# Fitting a nanobody to a polymerase beta nucleotidyltransferase domain

How does a binder grip a surface where small polar groups, hydrocarbon side chains and charges of both signs sit close together? That is the problem on this largely helical site of a polymerase beta nucleotidyltransferase domain-containing protein from Bacteria division WOR-3.

Target sequence: MNLNETKQCLQNYFGTKTEILAAYLFGSACKGRMRKNSDIDIAVLIDADRGKKHLRYRIEISTDLSDLLKRRIDLVILNYSNLLIRAQVFETGLLVYERCSRSRALFQAASMSQYYDYKRYFQFHADILSSKIKEIGLG

Starting nanobody: QVQLVESGGGLVQAGGSLRLSCAASGFTISTYSIAWYRQAPGKEREWVAAIYATNNFIKYADSVKGRFTISRDNAKNTVYLQMNSLKPEDTAVYYCYVGLGSEYWGQGTQVTVSA

Co-folded model of the target and the binder:
């Protein structure tokens, strides 16, 4: 199954689920390098807080998609993921389904703003550490 | 314009059967997946079943497996939900649904199952 067939299959699956606001392919799958036995990395944005039930929901969707695509699915729910995963998905992922562009755009903007603030903070402290290493004479 | 029209609801005794129809216009059901949802009074809308365009993959909610059968007739552009062994807890308004960049719902058809 090629990338276009995978996209269409995902669009059709997610198009029956009103709680799914958006879905992405990411990792090697979105680069058109899907091999027969490789995992497909999928990220979803949902419109409701699942609380502690989110793991059961993740398993349900990944099982459905694995049956549909005949492949092992690695599913991430963006609402419960860290900023690094969100940035990876938003910067390098392929949007394959979108039910509500406004909700997706707001979530993406908030996540990337927080990620950018985190990145500046981390770079500031890394520069300080690098300067201290140079200061003590490590060549 | 996309339109979904449900029919086939009614009053039936427990253990009985009904067949719901969802006639689609403005798109071709063979290329899109369609789901059935239901909503009982005072409860949230719940997913019941879907028939997927890819590989005719079919999925049911656990509460209806073995009793309900989803199918489609591409020539009539219609999706069916055959409901057997009906229970009072199946009482609800049944809707068909498709996501085509926007949400499209039918008007709903009432199913009432008496004890």
């Amino acid at each position: 199954m090629n990338l276009n067939e995978t996209k269409q299959c995902l669009q059709n699956y997610f198009g029956t689920k009103t709680e799914i606001l958006a879905a992405y392919l990411f990792g090697s799958a979105c680069k058109g390098r899907m091999r027969k036995n490789s995992d497909i990395d999928i990220a979803v944005l949902i419109d409701a807080d699942r609380g502690k039930k989110h793991l059961r929901y993740r398993i349900e969707i990944s099982t459905d998609l694995s049956d549909l695509l005949k492949r092992r699915i690695d599913l991430v729910i963006l609402n419960y993921s860290n900023l690094l995963i969100r940035a990876q998905v938003f910067e390098t992922g392929l949007l394959v389904y979108e039910r509500c562009s406004r909700s997706r755009a707001l979530f993406q903007a908030a996540s990337m703003s927080q990620y950018y603030d985190y990145k500046r903070y981390f770079q500031f402290h890394a520069d300080i550490l690098s300067s201290k290493i140079k200061e003590i004479g490590l060549g | 314009q996309v339109q979904l029209v449900e029919s086939g609801g009614g009053l039936v005794q427990a253990g009985g059967s009904l067949r719901l129809s969802c006639a689609a216009s403005g798109f071709t059901i063979s290329t899109y997946s369609i789901a059935w949802y239901r909503q009982a009074p005072g409860k949230e809308r719940e997913w019941v079943a879907a028939i997927y365009a890819t590989n005719n993959f079919i999925k049911y909610a656990d509460s209806v497996k073995g009793r309900f059968t989803i199918s489609r007739d591409n020539a009539k552009n219609t999706v069916y939900l055959q409901m057997n062994s009906l229970k009072p807890e199946d009482t609800a308004v049944y809707y068909c649904y498709v996501g085509l960049g926007s949400e499209y719902w039918g008007q709903g058809t009432q199913v009432t199952v008496s004890a």

All structures and binding effects here are computed predictions, and none is measured. Numbering runs sequentially along each chain, without an antibody scheme. Each round mutates the incumbent, the best nanobody so far.

## Round 1

Q: Binder Tyr52, in CDR2, lies against target Asn12, Tyr13 and Thr16 and hydrogen-bonds to Thr16. Does Tyr52 to Arg give the target a stronger partner?

A: No, a far weaker one is predicted, with no reliable docking. A flexible, charged chain probably cannot replace a ring fitted against uncharged residues.

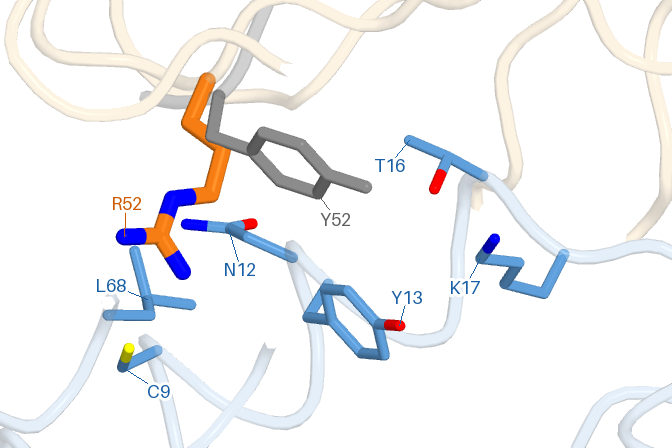
Tyr52 to Arg, overlaid on the earlier pose near target Asn12, Tyr13 and Thr16, with the old side chain gray, the new orange and target residues blue. Each close-up shows one of several predicted models, with close polar atoms joined by dashes; the text follows the consensus of the predictions, so the two can differ.

## Round 2

Q: Binder Tyr97, in CDR3, rests on target Thr16 and Thr18. With Tyr97 to Gln, does binding drop?

A: Yes, predicted binding drops steeply, and the pose becomes uncertain. Glutamine likely lacks the broad face needed to cover both threonines.

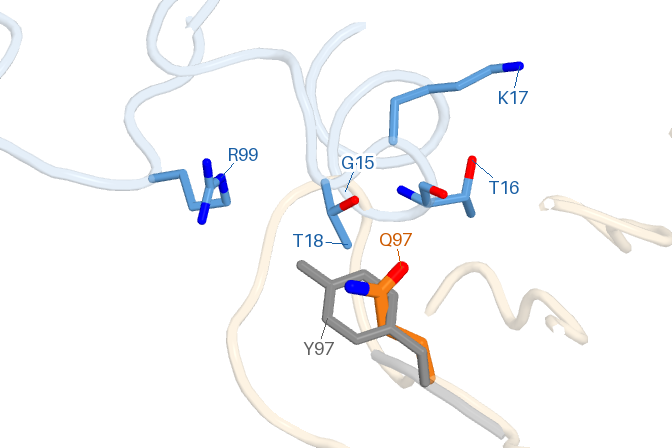
Tyr97 to Gln, overlaid on the earlier pose near target Thr16 and Thr18.

## Round 3

Q: Binder Ser33, in CDR1, touches target Asn12 and hydrogen-bonds to its backbone, while CDR2's Phe57 covers target Asp67 and Leu68. Would Ser33 to Ala with Phe57 to Arg strengthen the grip?

A: No, the modelled grip weakens greatly, leaving no trustworthy pose. A hydroxyl and an aromatic ring disappear together, so their effects cannot be separated here.

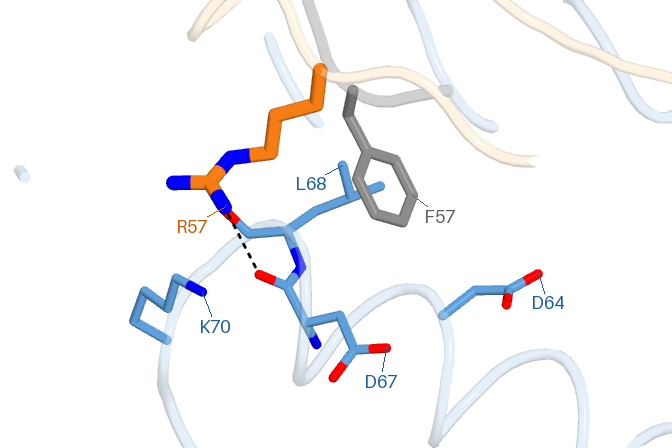
Phe57 to Arg, with target Asp64, Asp67 and Leu68.

## Round 4

Q: Binder Thr31, in CDR1, grazes target Asn12, and CDR3's Glu103 lies against target Arg99 in a salt bridge. Does Thr31 to Ser with Glu103 to Gln raise, lower or preserve binding?

A: The pair roughly preserves predicted binding, and the incumbent stays. Ser31 remains peripheral, while Gln103 touches and hydrogen-bonds to the arginine, which suggests a neutral partner can serve there.

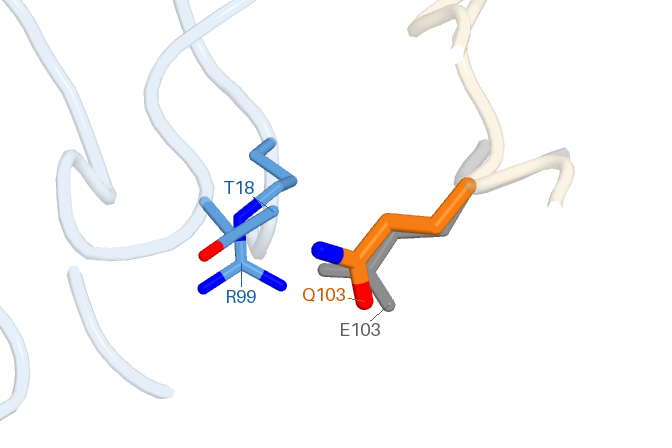
Glu103 to Gln, with target Thr18 and Arg99.

## Round 5

Q: Binder Lys59, in CDR2, leans on target Asp64 and forms a salt bridge with it. Is Lys59 to Tyr worth it?

A: Probably not: binding is predicted to fall sharply, and no dependable pose emerges. Losing the positive charge opposite the aspartate is a plausible cause, perhaps compounded by the ring's bulk.

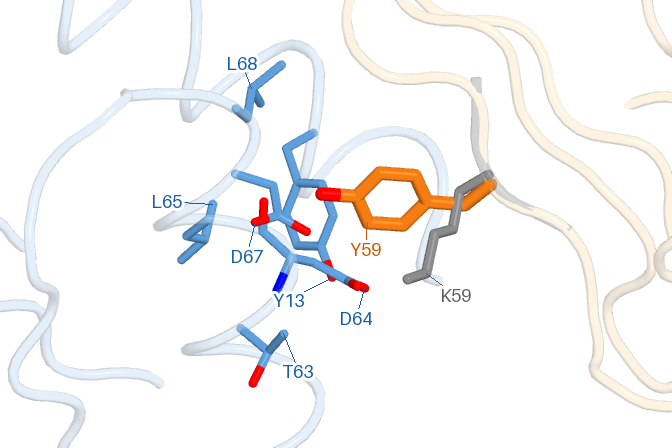
Lys59 to Tyr, overlaid on the earlier pose near target Asp64 and Asp67.

## Round 6

Q: Binder Ala53, in CDR2, only brushes target Asn12. Could Ala53 to Pro give the target a stronger partner?

A: Yes, a stronger one is predicted, and it becomes the incumbent. Pro53 settles against the asparagine. Its compact ring probably fills a small gap and may also steady the loop.

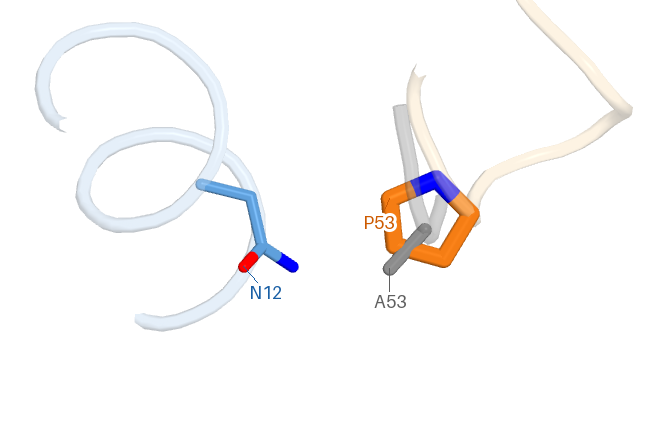
Ala53 to Pro, with target Asn12.

## Round 7

Q: Binder Pro53 sits against target Asn12, and Glu103 still pairs with target Arg99. With Pro53 to Tyr and Glu103 to Gln, does binding drop?

A: Yes, computed binding drops heavily, with no credible placement. Since Gln103 is tolerated in round 4, suspicion falls on the bulky tyrosine, although this round does not isolate it.

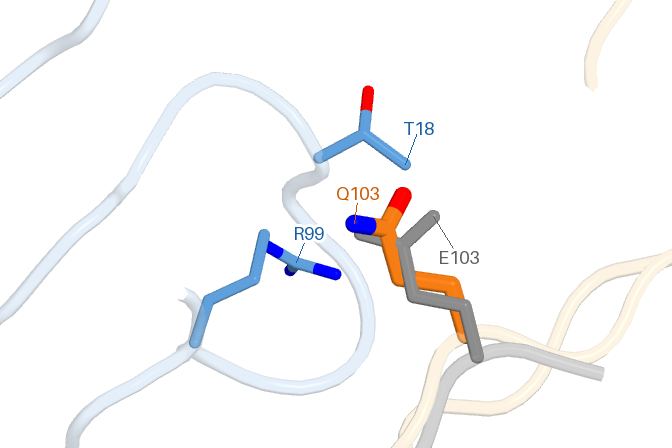
Glu103 to Gln, with target Thr18 and Arg99.

## Round 8

Q: Binder Tyr32, in CDR1, scarcely reaches target Asn12, and CDR2's Asn55 has no lasting target contact. Would Tyr32 to Asn with Asn55 to Arg strengthen the grip?

A: Yes, predicted binding strengthens, and both mutations join the incumbent. Asn32 remains marginal, but binder Thr31 gains a hydrogen bond from its backbone to target Asn12.

Arg55 hydrogen-bonds to the backbone of target Leu68 and lies against target Lys70, despite their like charges. Its longer reach may help, but either mutation could contribute.

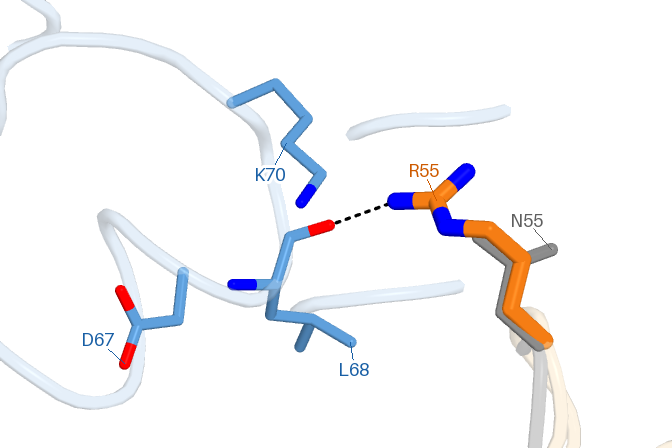
Asn55 to Arg, with target Leu68 and Lys70.

## Round 9

Q: Binder Lys59 pairs with target Asp64, while CDR3's Gly101 skims target Glu98 and Arg99. Does Lys59 to Asn with Gly101 to Tyr raise, lower or preserve binding?

A: The pair lowers predicted binding greatly. Asn59 offers the aspartate only a hydrogen bond, and Tyr101 finds no stable contact. The pose shifts, and binder Thr31 loses its bond. The missing salt bridge echoes round 5, though replacing a flexible glycine may also matter.

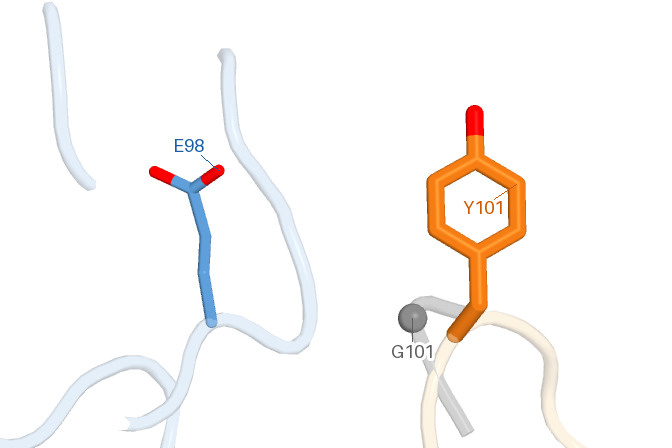
Gly101 to Tyr, with target Glu98.

## Round 10

Q: Binder Gly99, in CDR3, shares a backbone-to-backbone hydrogen bond with target Gly15. Is Gly99 to Phe worth it?

A: Probably, yes: a gain in binding is predicted, making this the new incumbent. The ring spreads across target Gly15, Tyr97 and Arg99, and binder Trp47 now meets target Lys17.

The added surface apparently outweighs losing the glycine's hydrogen bond, binder Thr31's bond and binder Glu103's packing against the arginine.

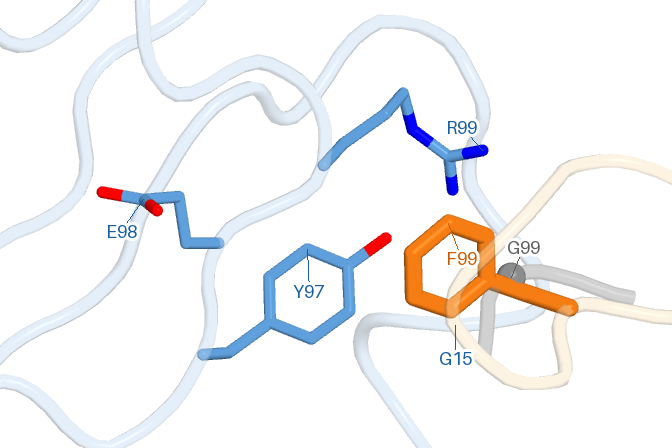
Gly99 to Phe, with target Gly15, Tyr97 and Arg99.

## Round 11

Q: Binder Ser33 touches target Asn12 and bonds to its backbone. Does Ser33 to Asn give the target a stronger partner?

A: No, a weaker one is predicted. Asn33 keeps those contacts, adds another hydrogen bond to target Asn12 and reaches target Thr16. The contacts do not explain the loss, though the larger amide may crowd this spot.

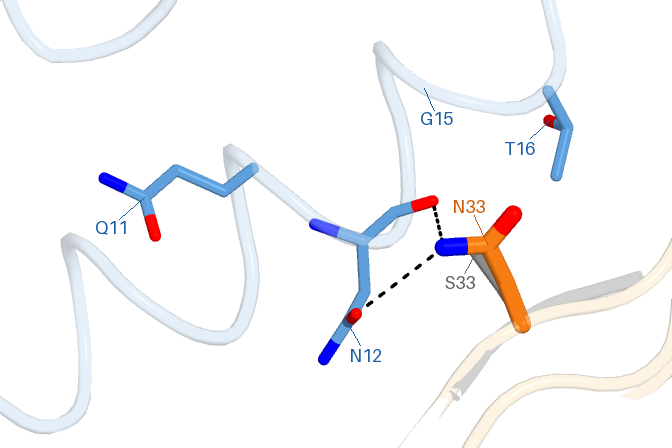
Ser33 to Asn, with target Asn12 and Thr16.

## Round 12

Q: Binder Ala35, in CDR1, rests on target Thr16, and Arg55 bonds to the backbone of target Leu68. With Ala35 to Val and Arg55 to Thr, does binding drop?

A: Yes, it drops in the prediction. Val35 still meets the threonine, but Thr55 has no persistent contact. Binder Thr54 leaves target Cys9 and Leu68, and binder Ser33 stops packing against target Asn12.

New bonds from binder Trp47 to target Thr16's backbone and from binder Lys59 to target Asp67 apparently fail to compensate. Either added bulk at 35 or lost reach at 55 could be responsible.

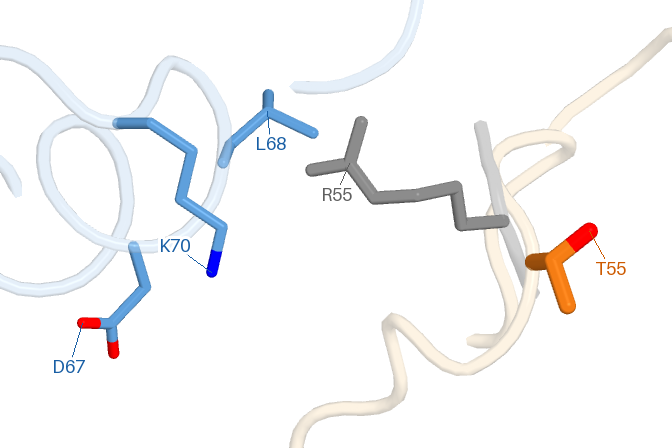
Arg55 to Thr, with target Leu68 and Lys70.

## Round 13

Q: Binder Ala35 presents just a methyl group to target Thr16. Would Ala35 to His strengthen the grip?

A: No, the predicted grip is far weaker, and the docking is unreliable. There is probably too little room for a ring against this threonine.

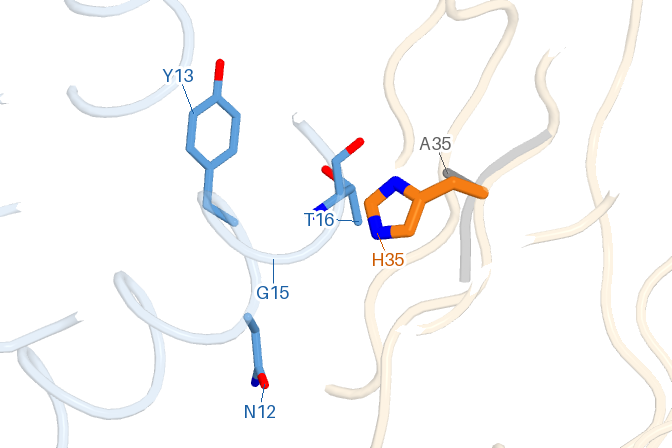
Ala35 to His, overlaid on the earlier pose near target Gly15 and Thr16.

## Round 14

Q: Binder Phe57 now covers target Asp64, Asp67 and Leu68. Does Phe57 to Arg alone raise, lower or preserve binding?

A: It lowers predicted binding. Arg57 touches only the leucine and pairs with neither aspartate. Binder Lys59 picks up target Asp67 and Leu68, but binder Thr54 loses target Cys9 and Leu68, and binder Arg55 loses its hydrogen bond. The flat ring seems to seat CDR2 better than an extra charge does.

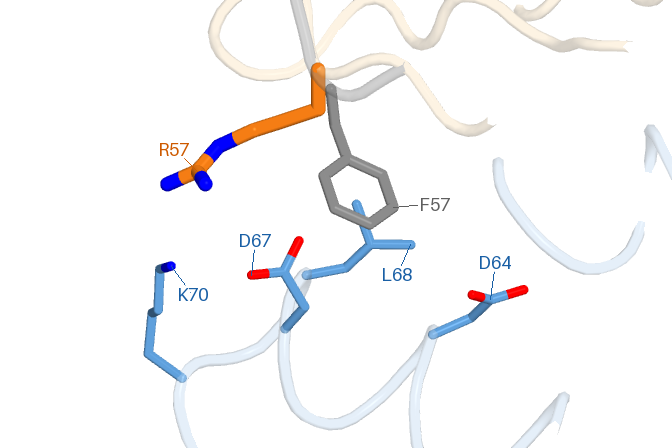
Phe57 to Arg, with target Asp64, Asp67 and Leu68.

## Round 15

Q: Binder Tyr52 contacts target Asn12, Tyr13 and Thr16, while Phe99 covers target Gly15, Tyr97 and Arg99. Is Tyr52 to Trp with Phe99 to Leu worth it?

A: Probably not: a large fall in binding is expected, with no convincing pose. Tryptophan is bigger and lacks tyrosine's hydroxyl, while leucine lacks an aromatic face. Either could spoil the fit.

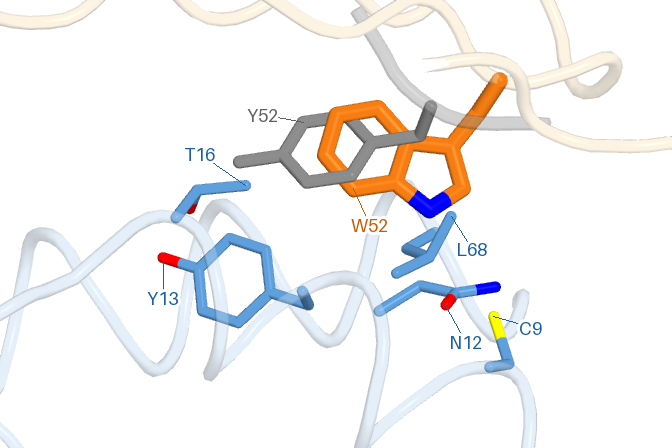
Tyr52 to Trp, with target Asn12, Tyr13 and Thr16.

## Round 16

Q: Binder Tyr52 bonds to target Thr16, and Phe57 lies over target Leu68 and the neighbouring aspartates. Does Tyr52 to Asn with Phe57 to Met give the target a stronger partner?

A: No, a much weaker one is predicted, and its placement is uncertain. Removing both CDR2 rings likely sacrifices too much contact surface, though each mutation's share is unknown.

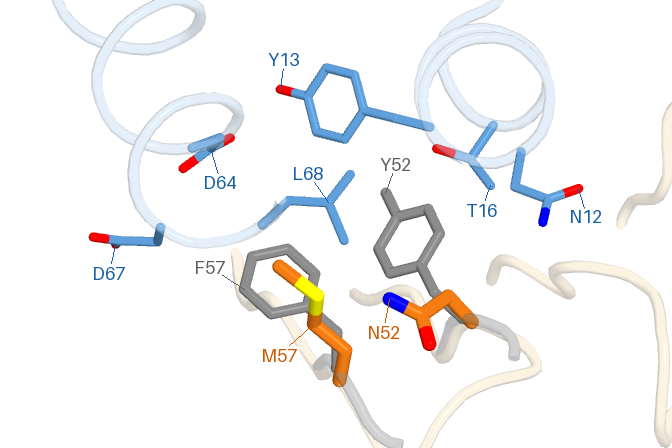
Tyr52 to Asn and Phe57 to Met, overlaid on the earlier pose near target Tyr13, Thr16, Asp67 and Leu68.

## Round 17

Q: Binder Ser33 lies against target Asn12, bonded to its backbone. With Ser33 to Gly, does binding drop?

A: No, predicted binding holds about steady, and the incumbent keeps its serine. Gly33 bonds to the asparagine through its own backbone, and binder Tyr97 gains a hydrogen bond to target Gly15's backbone. Together with round 11, this suggests that small size matters more than the hydroxyl.

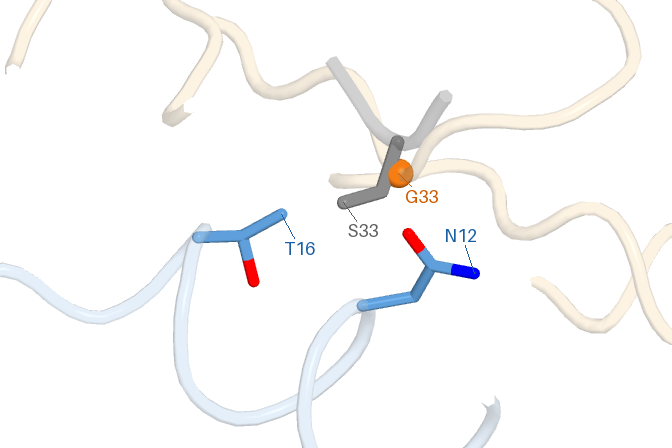
Ser33 to Gly, with target Asn12 and Thr16.

## Round 18

Q: Binder Pro53 nestles against target Asn12. Would Pro53 to Leu strengthen the grip?

A: No, the modelled grip weakens. Leu53 still touches the asparagine, but binder Thr54 loses target Cys9 and Leu68, and binder Arg55 loses its hydrogen bond.

Binder Lys59 gains a salt bridge to target Asp67 and binder Glu103 regains packing on target Arg99, apparently without making up the difference. Proline's compact rigidity probably positions the residues that follow it.

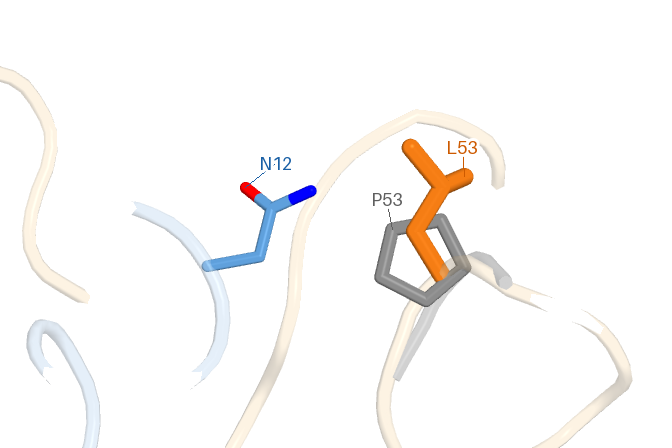
Pro53 to Leu, with target Asn12.

## What this target wants

The best design is the incumbent from round 10, carrying Tyr32 to Asn, Ala53 to Pro, Asn55 to Arg and Gly99 to Phe. It docks confidently and is predicted to bind far better than the starting nanobody.

Final nanobody: QVQLVESGGGLVQAGGSLRLSCAASGFTISTNSIAWYRQAPGKEREWVAAIYPTRNFIKYADSVKGRFTISRDNAKNTVYLQMNSLKPEDTAVYYCYVFLGSEYWGQGTQVTVSA

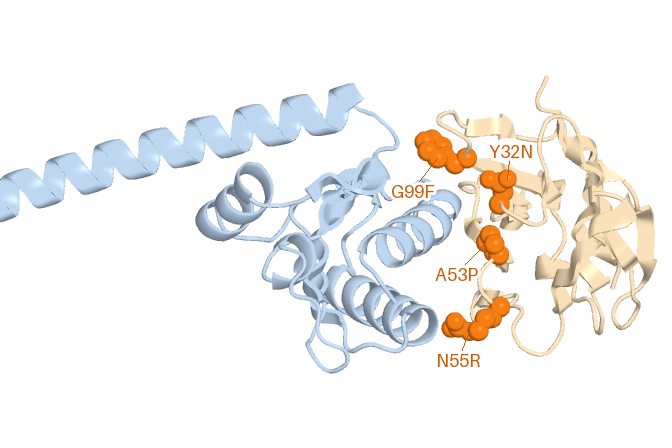
The final complex, with the target pale blue, the binder pale orange and side chains that differ from the start as orange spheres.

The predictions favor aromatic side chains at four binder positions: Tyr52 against target Asn12, Tyr13 and Thr16; Tyr97 over target Thr16 and Thr18; Phe57 beside target Leu68; and Phe99 across target Gly15, Tyr97 and Arg99. Between these rings they favor compact residues, namely serine or glycine at 33, alanine at 35 and proline at 53.

Toward the edges, they favor binder Lys59 opposite target Asp64, and binder Arg55 reaching the backbone of target Leu68, although Arg55 is never tested alone. Binder position 103 appears to accept glutamate or glutamine. Untested framework contacts complete the interface, including binder Tyr37 bonding to the backbone of target Thr16 and Thr18, and binder Asp62 pairing with target Arg56.

The predictions argue against trading the rings for flexible polar or charged chains, adding bulk at binder positions 33, 35 or 53, and removing the positive charge at 59.